User: The target is a YdaS family helix-turn-helix protein.

Target sequence: MTLDDFLNSKSPKMSHAAFAELIDASQATVSRYLNGDRFPPPETIRKIVSATKGKVTADDLLVGFERAKKAKASESAA

Starting nanobody, numbered sequentially along the chain: QVQLQESGGGLVQPGGSLRLSCAASGSSVSTYLMGWYRQPPGKQREWVATIFSSGFIMYADSVKGRFAISRDNAKNTVYLQMNDLKPEDTAVYYCNALRGVKESWGQGTQVTVSS

Predicted starting complex, target first:
Amino acid sequence: MTLDDFLNSKSPKMSHAAFAELIDASQATVSRYLNGDRFPPPETIRKIVSATKGKVTADDLLVGFERAKKAKASESAA
Amino acid sequence: QVQLQESGGGLVQPGGSLRLSCAASGSSVSTYLMGWYRQPPGKQREWVATIFSSGFIMYADSVKGRFAISRDNAKNTVYLQMNDLKPEDTAVYYCNALRGVKESWGQGTQVTVSS
Repeated sequence: MTLDDFLNSKSPKMSHAAFAELIDASQATVSRYLNGDRFPPPETIRKIVSATKGKVTADDLLVGFERAKKAKASESAA
Repeated sequence: QVQLQESGGGLVQPGGSLRLSCAASGSSVSTYLMGWYRQPPGKQREWVATIFSSGFIMYADSVKGRFAISRDNAKNTVYLQMNDLKPEDTAVYYCNALRGVKESWGQGTQVTVSS
């Protein structure tokens, strides 16, 4: 599943800040990953995969990043 | 668990080229996040390039446009083509494989760029 799907699968939904604590990152950094503003370097990918117990894979992070980038590009082109 | 063996390192002049190979055994490279890292003399290991299971590729800014990562699934091997080599590219180069929470490293191959 994508990282966005993982956060939303929690009850209550997991905040960007709560997930940032799990991977020892800032909330701003996690928000940038989810918004398509930054793709995590390989070391952070490993932390995300570990924190999600493999439910979010490296390829899932790429799918989510490209989806978020497309959403932003569509806003600009409209 | 995948086992990794690097080869292709050596001594090269500035501006020269080398191609590194990472031969894998025990599992298919196509199911891993495969990467190249390097450790310059007296420095910490740093990321160089990554190829995703999907084929998506990323590079560190310092090597972008000069280095090319590729994968040959039939040979179960990942390559790093290094062009326009500079003295600062001198390092031990390591192959890395990540799948889920599991990570494997090769033994490293020395690249020296000197006149």

Reply: All structures and binding outcomes here are computed, and none has been checked by experiment.

User: Should I avoid F52R in the nanobody's CDR2 together with E103D in CDR3?

Reply: Yes, predicted binding drops. The swaps replace an aromatic ring with a positive charge and shorten an acidic side chain. Neither the starting design nor this variant docks reliably, so contacts cannot explain the drop. The starting design remains the parent sequence.

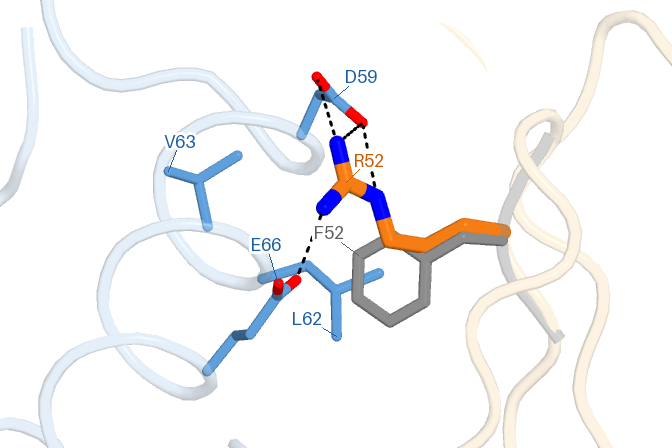
F52R near target D59, L62, V63 and E66, with the old binder laid onto the new pose, the old side chain gray, the new one orange and target residues blue. Throughout, dashed lines are the polar contacts of just the one model drawn; the text goes by what most predictions agree on, which may be fewer bonds.

User: Would ordering F52Y in CDR2 with G100H in CDR3 give me a better binder than I have now?

Reply: No, a worse one is predicted. Tyrosine adds a hydroxyl to the ring, and histidine puts bulk where there was no side chain. The binder still has no dependable placement, and the two effects cannot be separated.

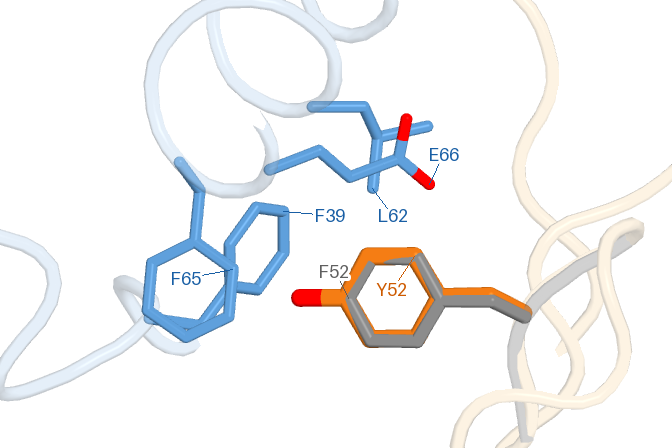
F52Y near target F39, L62, F65 and E66, with the old binder laid onto the new pose.

User: How does S54H in CDR2 with G100M in CDR3 change affinity for the target?

Reply: It is predicted to lower it. Both swaps enlarge small loop residues, which could crowd the loops or alter their shape, but the modelled complex is too uncertain to tell.

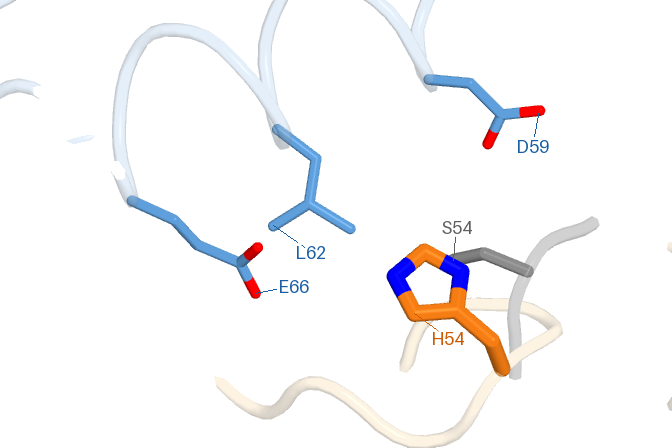
S54H with target D59, L62 and E66.

User: Would V101G, in CDR3, leave the nanobody binding any differently from the parent sequence?

Reply: Yes, more weakly, according to the prediction. Glycine removes a branched hydrophobic side chain and loosens the backbone. Either might matter, though there are no trustworthy contacts to compare.

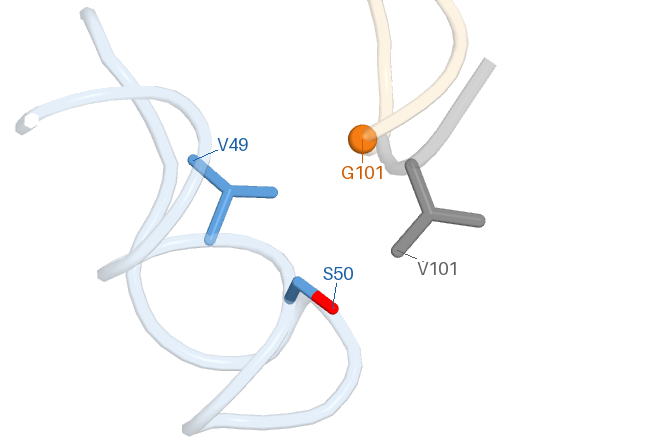
V101G with target V49 and S50.

User: How does G100R alone compare with the parent sequence in affinity?

Reply: Its predicted affinity falls short, and its placement remains unresolved. This trial does isolate position 100. Together with the histidine and methionine variants, it suggests that CDR3 prefers glycine's small size or flexibility here.

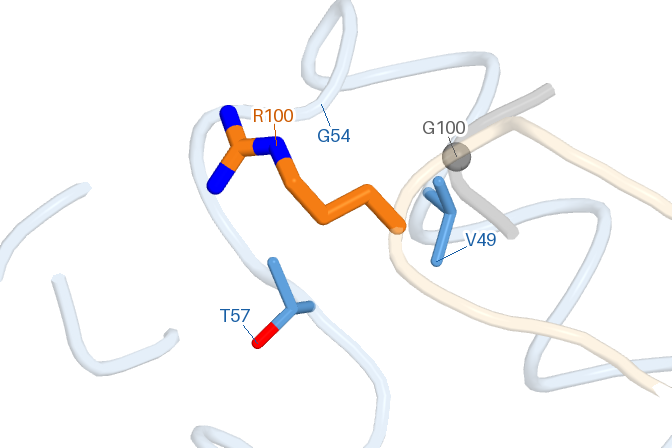
G100R with target V49, G54 and T57.

User: Should E103P, in CDR3, be avoided?

Reply: Yes, computed binding declines. Proline removes the negative charge, restricts the backbone and cannot donate a backbone hydrogen bond. Without a settled complex, it is unclear which of these matters.

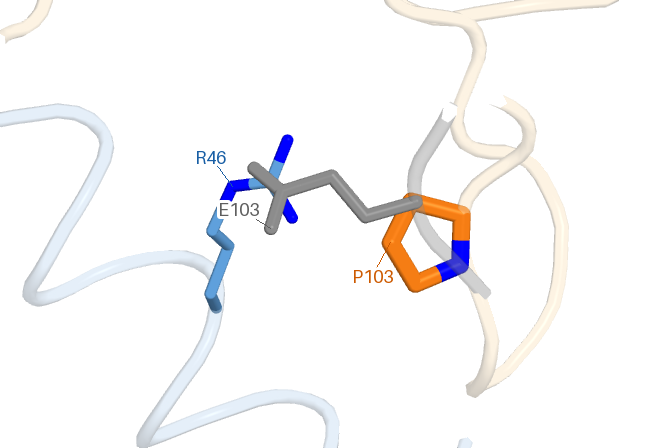
E103P with target R46.

User: Would ordering F52G get me a better binder?

Reply: No, the prediction is for a worse binder. Removing this CDR2 side chain gives up hydrophobic surface and yields no convincing docking, so simply clearing away the ring does not appear to help.

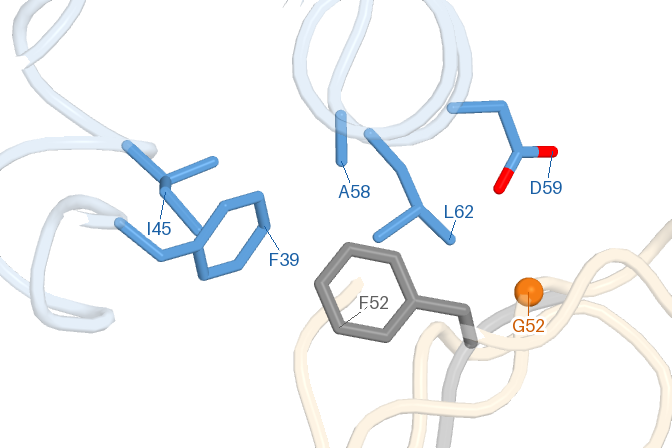
F52G with target F39, I45, A58, D59 and L62.

User: What does L98V, in CDR3, do to affinity?

Reply: It probably lowers it, going by the prediction. Valine is still hydrophobic but is shorter and branches nearer the backbone. With neither version reliably placed, the cause stays open.

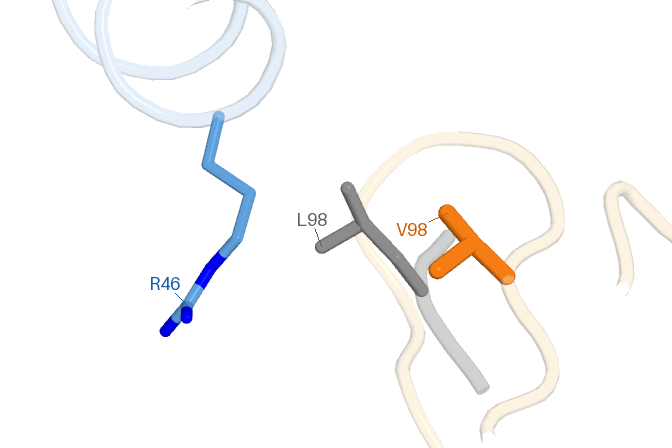
L98V with target R46.

User: Would S53E, in CDR2, make the nanobody bind any differently?

Reply: No, predicted binding is essentially the same. A longer, negatively charged side chain replaces serine, and the binding mode remains undefined. That says little about what a well-seated binder would tolerate here. The parent sequence is still the starting design.

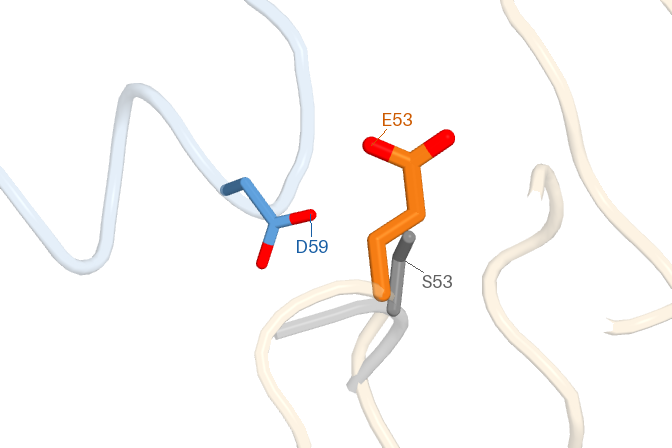
S53E with target D59.

User: How does F52M in CDR2 with L98Q in CDR3 compare with the parent sequence?

Reply: It outperforms it in predicted affinity, and a credible complex now emerges. Binder M52 rests against target F39, in a loop, and A58 and L62, in a helix. Binder Q98 lies along the target's helical R46 and hydrogen bonds to it.

Methionine's flexible chain plausibly fits that hydrophobic patch better than a rigid ring, while glutamine offers arginine an acceptor that leucine and valine lack. Neither swap can take the credit alone. Both carry forward into the new parent sequence.

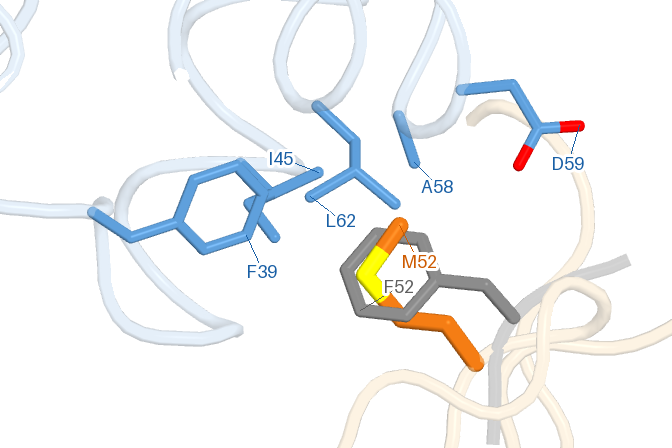
F52M with target F39, I45, A58, D59 and L62.

User: Should I steer clear of T50V, in CDR2?

Reply: Not necessarily; it is predicted to be neutral. Binder T50 only grazes target P42, whereas valine, with a methyl in place of the hydroxyl, sits firmly against it. However, binder M58 loses its contact with P42, and binder V101 comes away from target V49 and S50. The gain and losses may cancel, and the parent sequence keeps T50.

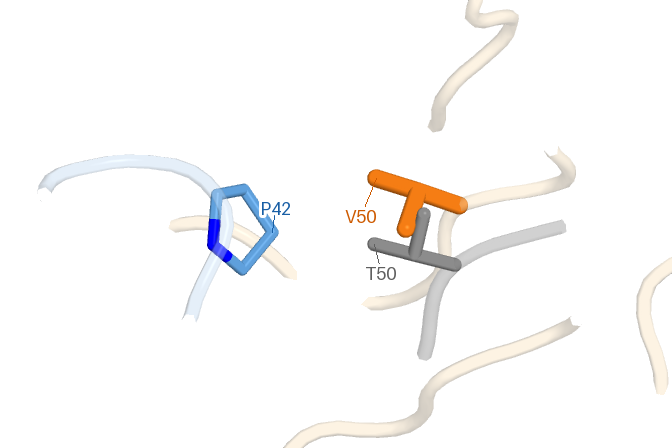
T50V with target P42.

User: Would ordering M52L, in CDR2, improve on what I have now?

Reply: No, it is predicted to be a far worse binder. M52 nestles among target F39, A58 and L62, and with leucine the nanobody no longer docks reliably. Since both residues are hydrophobic and similar in size, shape is the likely difference: this patch seems to suit a slender, unbranched chain.

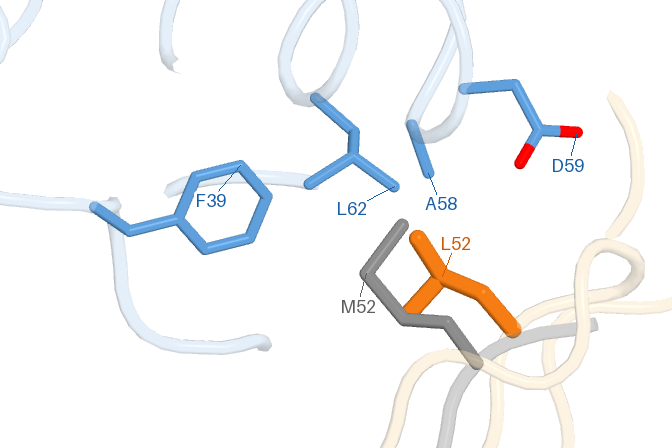
M52L with target F39, A58, D59 and L62.

User: How does L33Q in CDR1 with S53Q in CDR2 change affinity?

Reply: It lowers predicted affinity sharply. In the parent sequence, binder L33 brushes target I45 and A58, and binder S53 hydrogen bonds to target D59. The variant has no dependable binding mode. A polar amide may be unwelcome beside those nonpolar residues, or glutamine may be too long to replace serine, but this trial cannot distinguish the two.

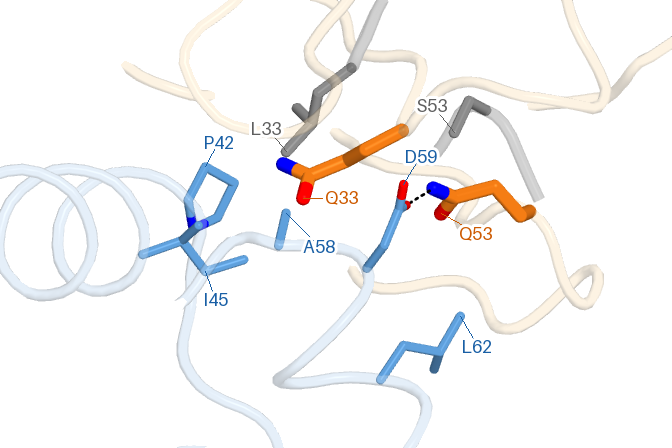
L33Q and S53Q with target P42, I45, A58, D59 and L62.

User: Would Y32L in CDR1 with M58W in CDR2 leave the nanobody binding any differently?

Reply: Yes, much more strongly in the prediction. Binder position 32 makes no consistent target contact as either residue. Binder M58 touches target F39 and P42, and tryptophan keeps those contacts, reaches I45 and hydrogen bonds to the backbone of P40. Its broad ring suits aromatic and proline surfaces, and its ring NH provides a donor that methionine lacks.

Elsewhere, the binder's framework W47 gains contact with target P41, T50 settles against P42, and M52 reaches D59, although S53 loses its hydrogen bond to D59. The contacts point toward W58, but L32 could contribute indirectly, and neither is tested alone. Both join the parent sequence.

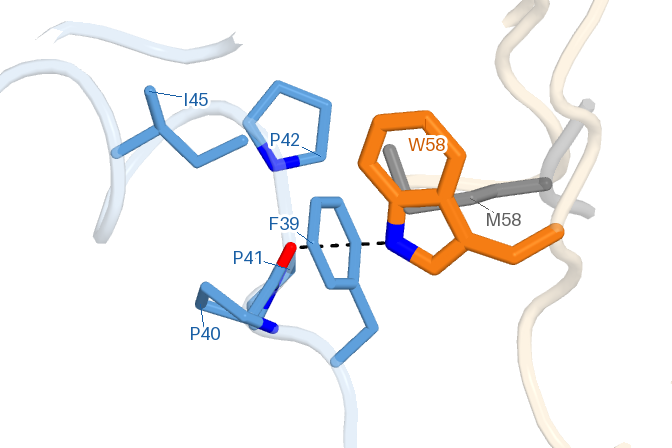
M58W with target F39, P40, P41, P42 and I45.

User: How does M52E in CDR2 with G100D in CDR3 measure up against the parent sequence?

Reply: It falls far short in predicted affinity. Binder M52 lies against target F39, A58, D59 and L62, while G100 just skims target R46. With the two acids, the complex becomes uncertain. Glutamate would put a charge into a mostly hydrophobic patch next to the acidic D59. Aspartate might seem a partner for R46, but it replaces a glycine that the loop appears to favor. Either could be responsible.

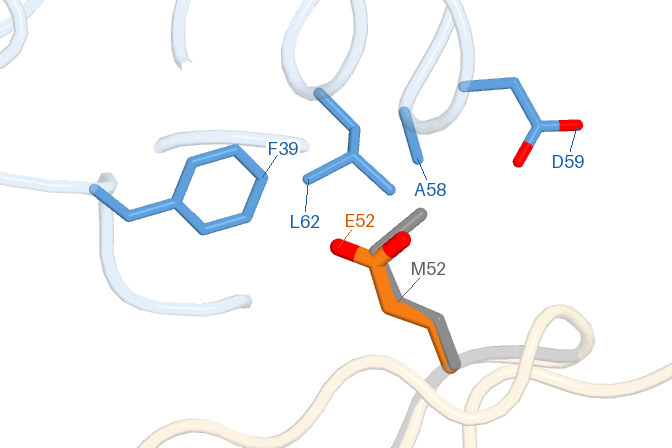
M52E near target F39, A58, D59 and L62, with the variant laid onto the earlier design's pose.

User: Should T50Y with S53V, both in CDR2, be avoided?

Reply: Yes, predicted binding drops steeply. Binder T50 sits against target P42, and S53 now only lightly meets target D59. The variant loses that well-defined arrangement. Because the threonine-sized valine is tolerated at 50, tyrosine may simply be too bulky, though a nonpolar valine at 53 beside D59 could also hurt.

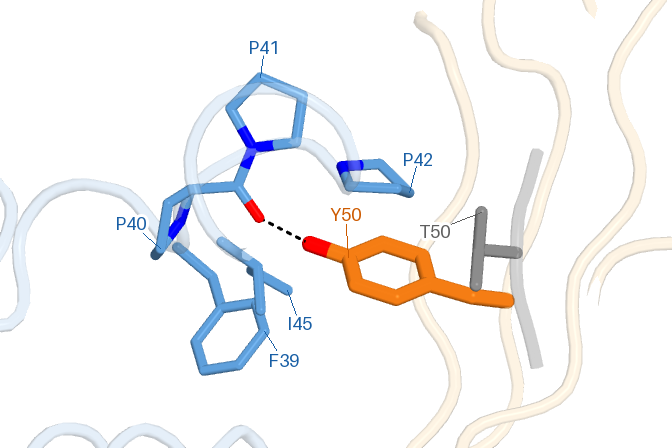
T50Y with target F39, P40, P41, P42 and I45.

User: Would ordering E103Q, in CDR3, give me a better binder?

Reply: Yes, a better one is predicted. Binder E103 lies against target R46 and forms a salt bridge with it. Glutamine keeps the close contact and makes a neutral hydrogen bond instead. These contacts do not fully explain the gain, though an amide may cost less to draw out of water than a carboxylate. It also keeps the reach that aspartate and proline give up. Q103 is carried forward.

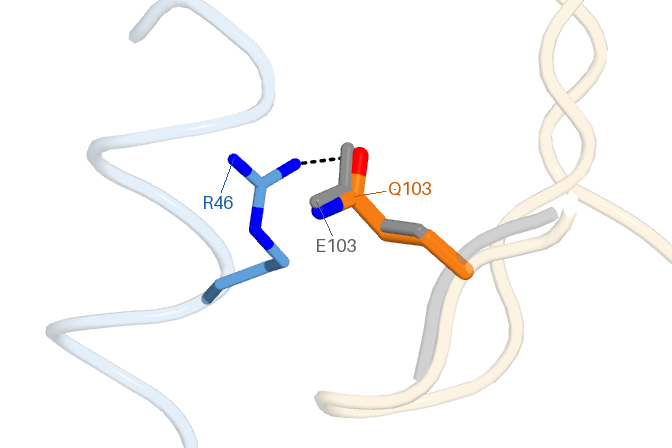
E103Q with target R46.

User: Which design comes out best overall?

Reply: The one carrying Y32L, F52M, M58W, L98Q and E103Q. It has a confidently modelled interface and is predicted to bind far better than the starting design.

Final sequence: QVQLQESGGGLVQPGGSLRLSCAASGSSVSTLLMGWYRQPPGKQREWVATIMSSGFIWYADSVKGRFAISRDNAKNTVYLQMNDLKPEDTAVYYCNAQRGVKQSWGQGTQVTVSS

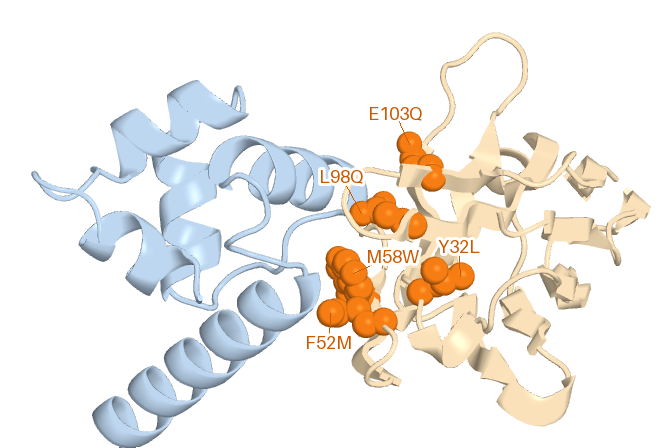
The whole final complex, with the target pale blue, the binder pale orange and side chains that differ from the start as orange spheres.

User: What does this target want from a binder?

Reply: The predictions favor hydrophobic side chains of the appropriate shape, largely from CDR2. Flexible, unbranched M52 fits against target F39, A58, D59 and L62, flanked by binder F56 on target F39, L62 and F65, and binder L33 on target A58. Large, aromatic W58 covers target F39, P40, P42 and I45 and hydrogen bonds to the P40 backbone. Binder W47 meets target P41 and P42, and a compact threonine or valine at 50 fits against P42.

Around that core, the predictions favor neutral amides at binder 98 and 103, both hydrogen bonding to target R46, and hydrophobic V101 against target V49 and S50. The framework's D61 forms a salt bridge with target R38, although no trial tests it, or W47 or F56.

They disfavor leucine or glycine at binder 52, arginine at 100, glycine at 101, valine at 98 and proline at 103. With less certainty, because the swaps come in pairs, they also argue against charge or tyrosine at 52, other replacements for G100, a bulky ring at 50, glutamine at 33, and glutamine or valine at 53.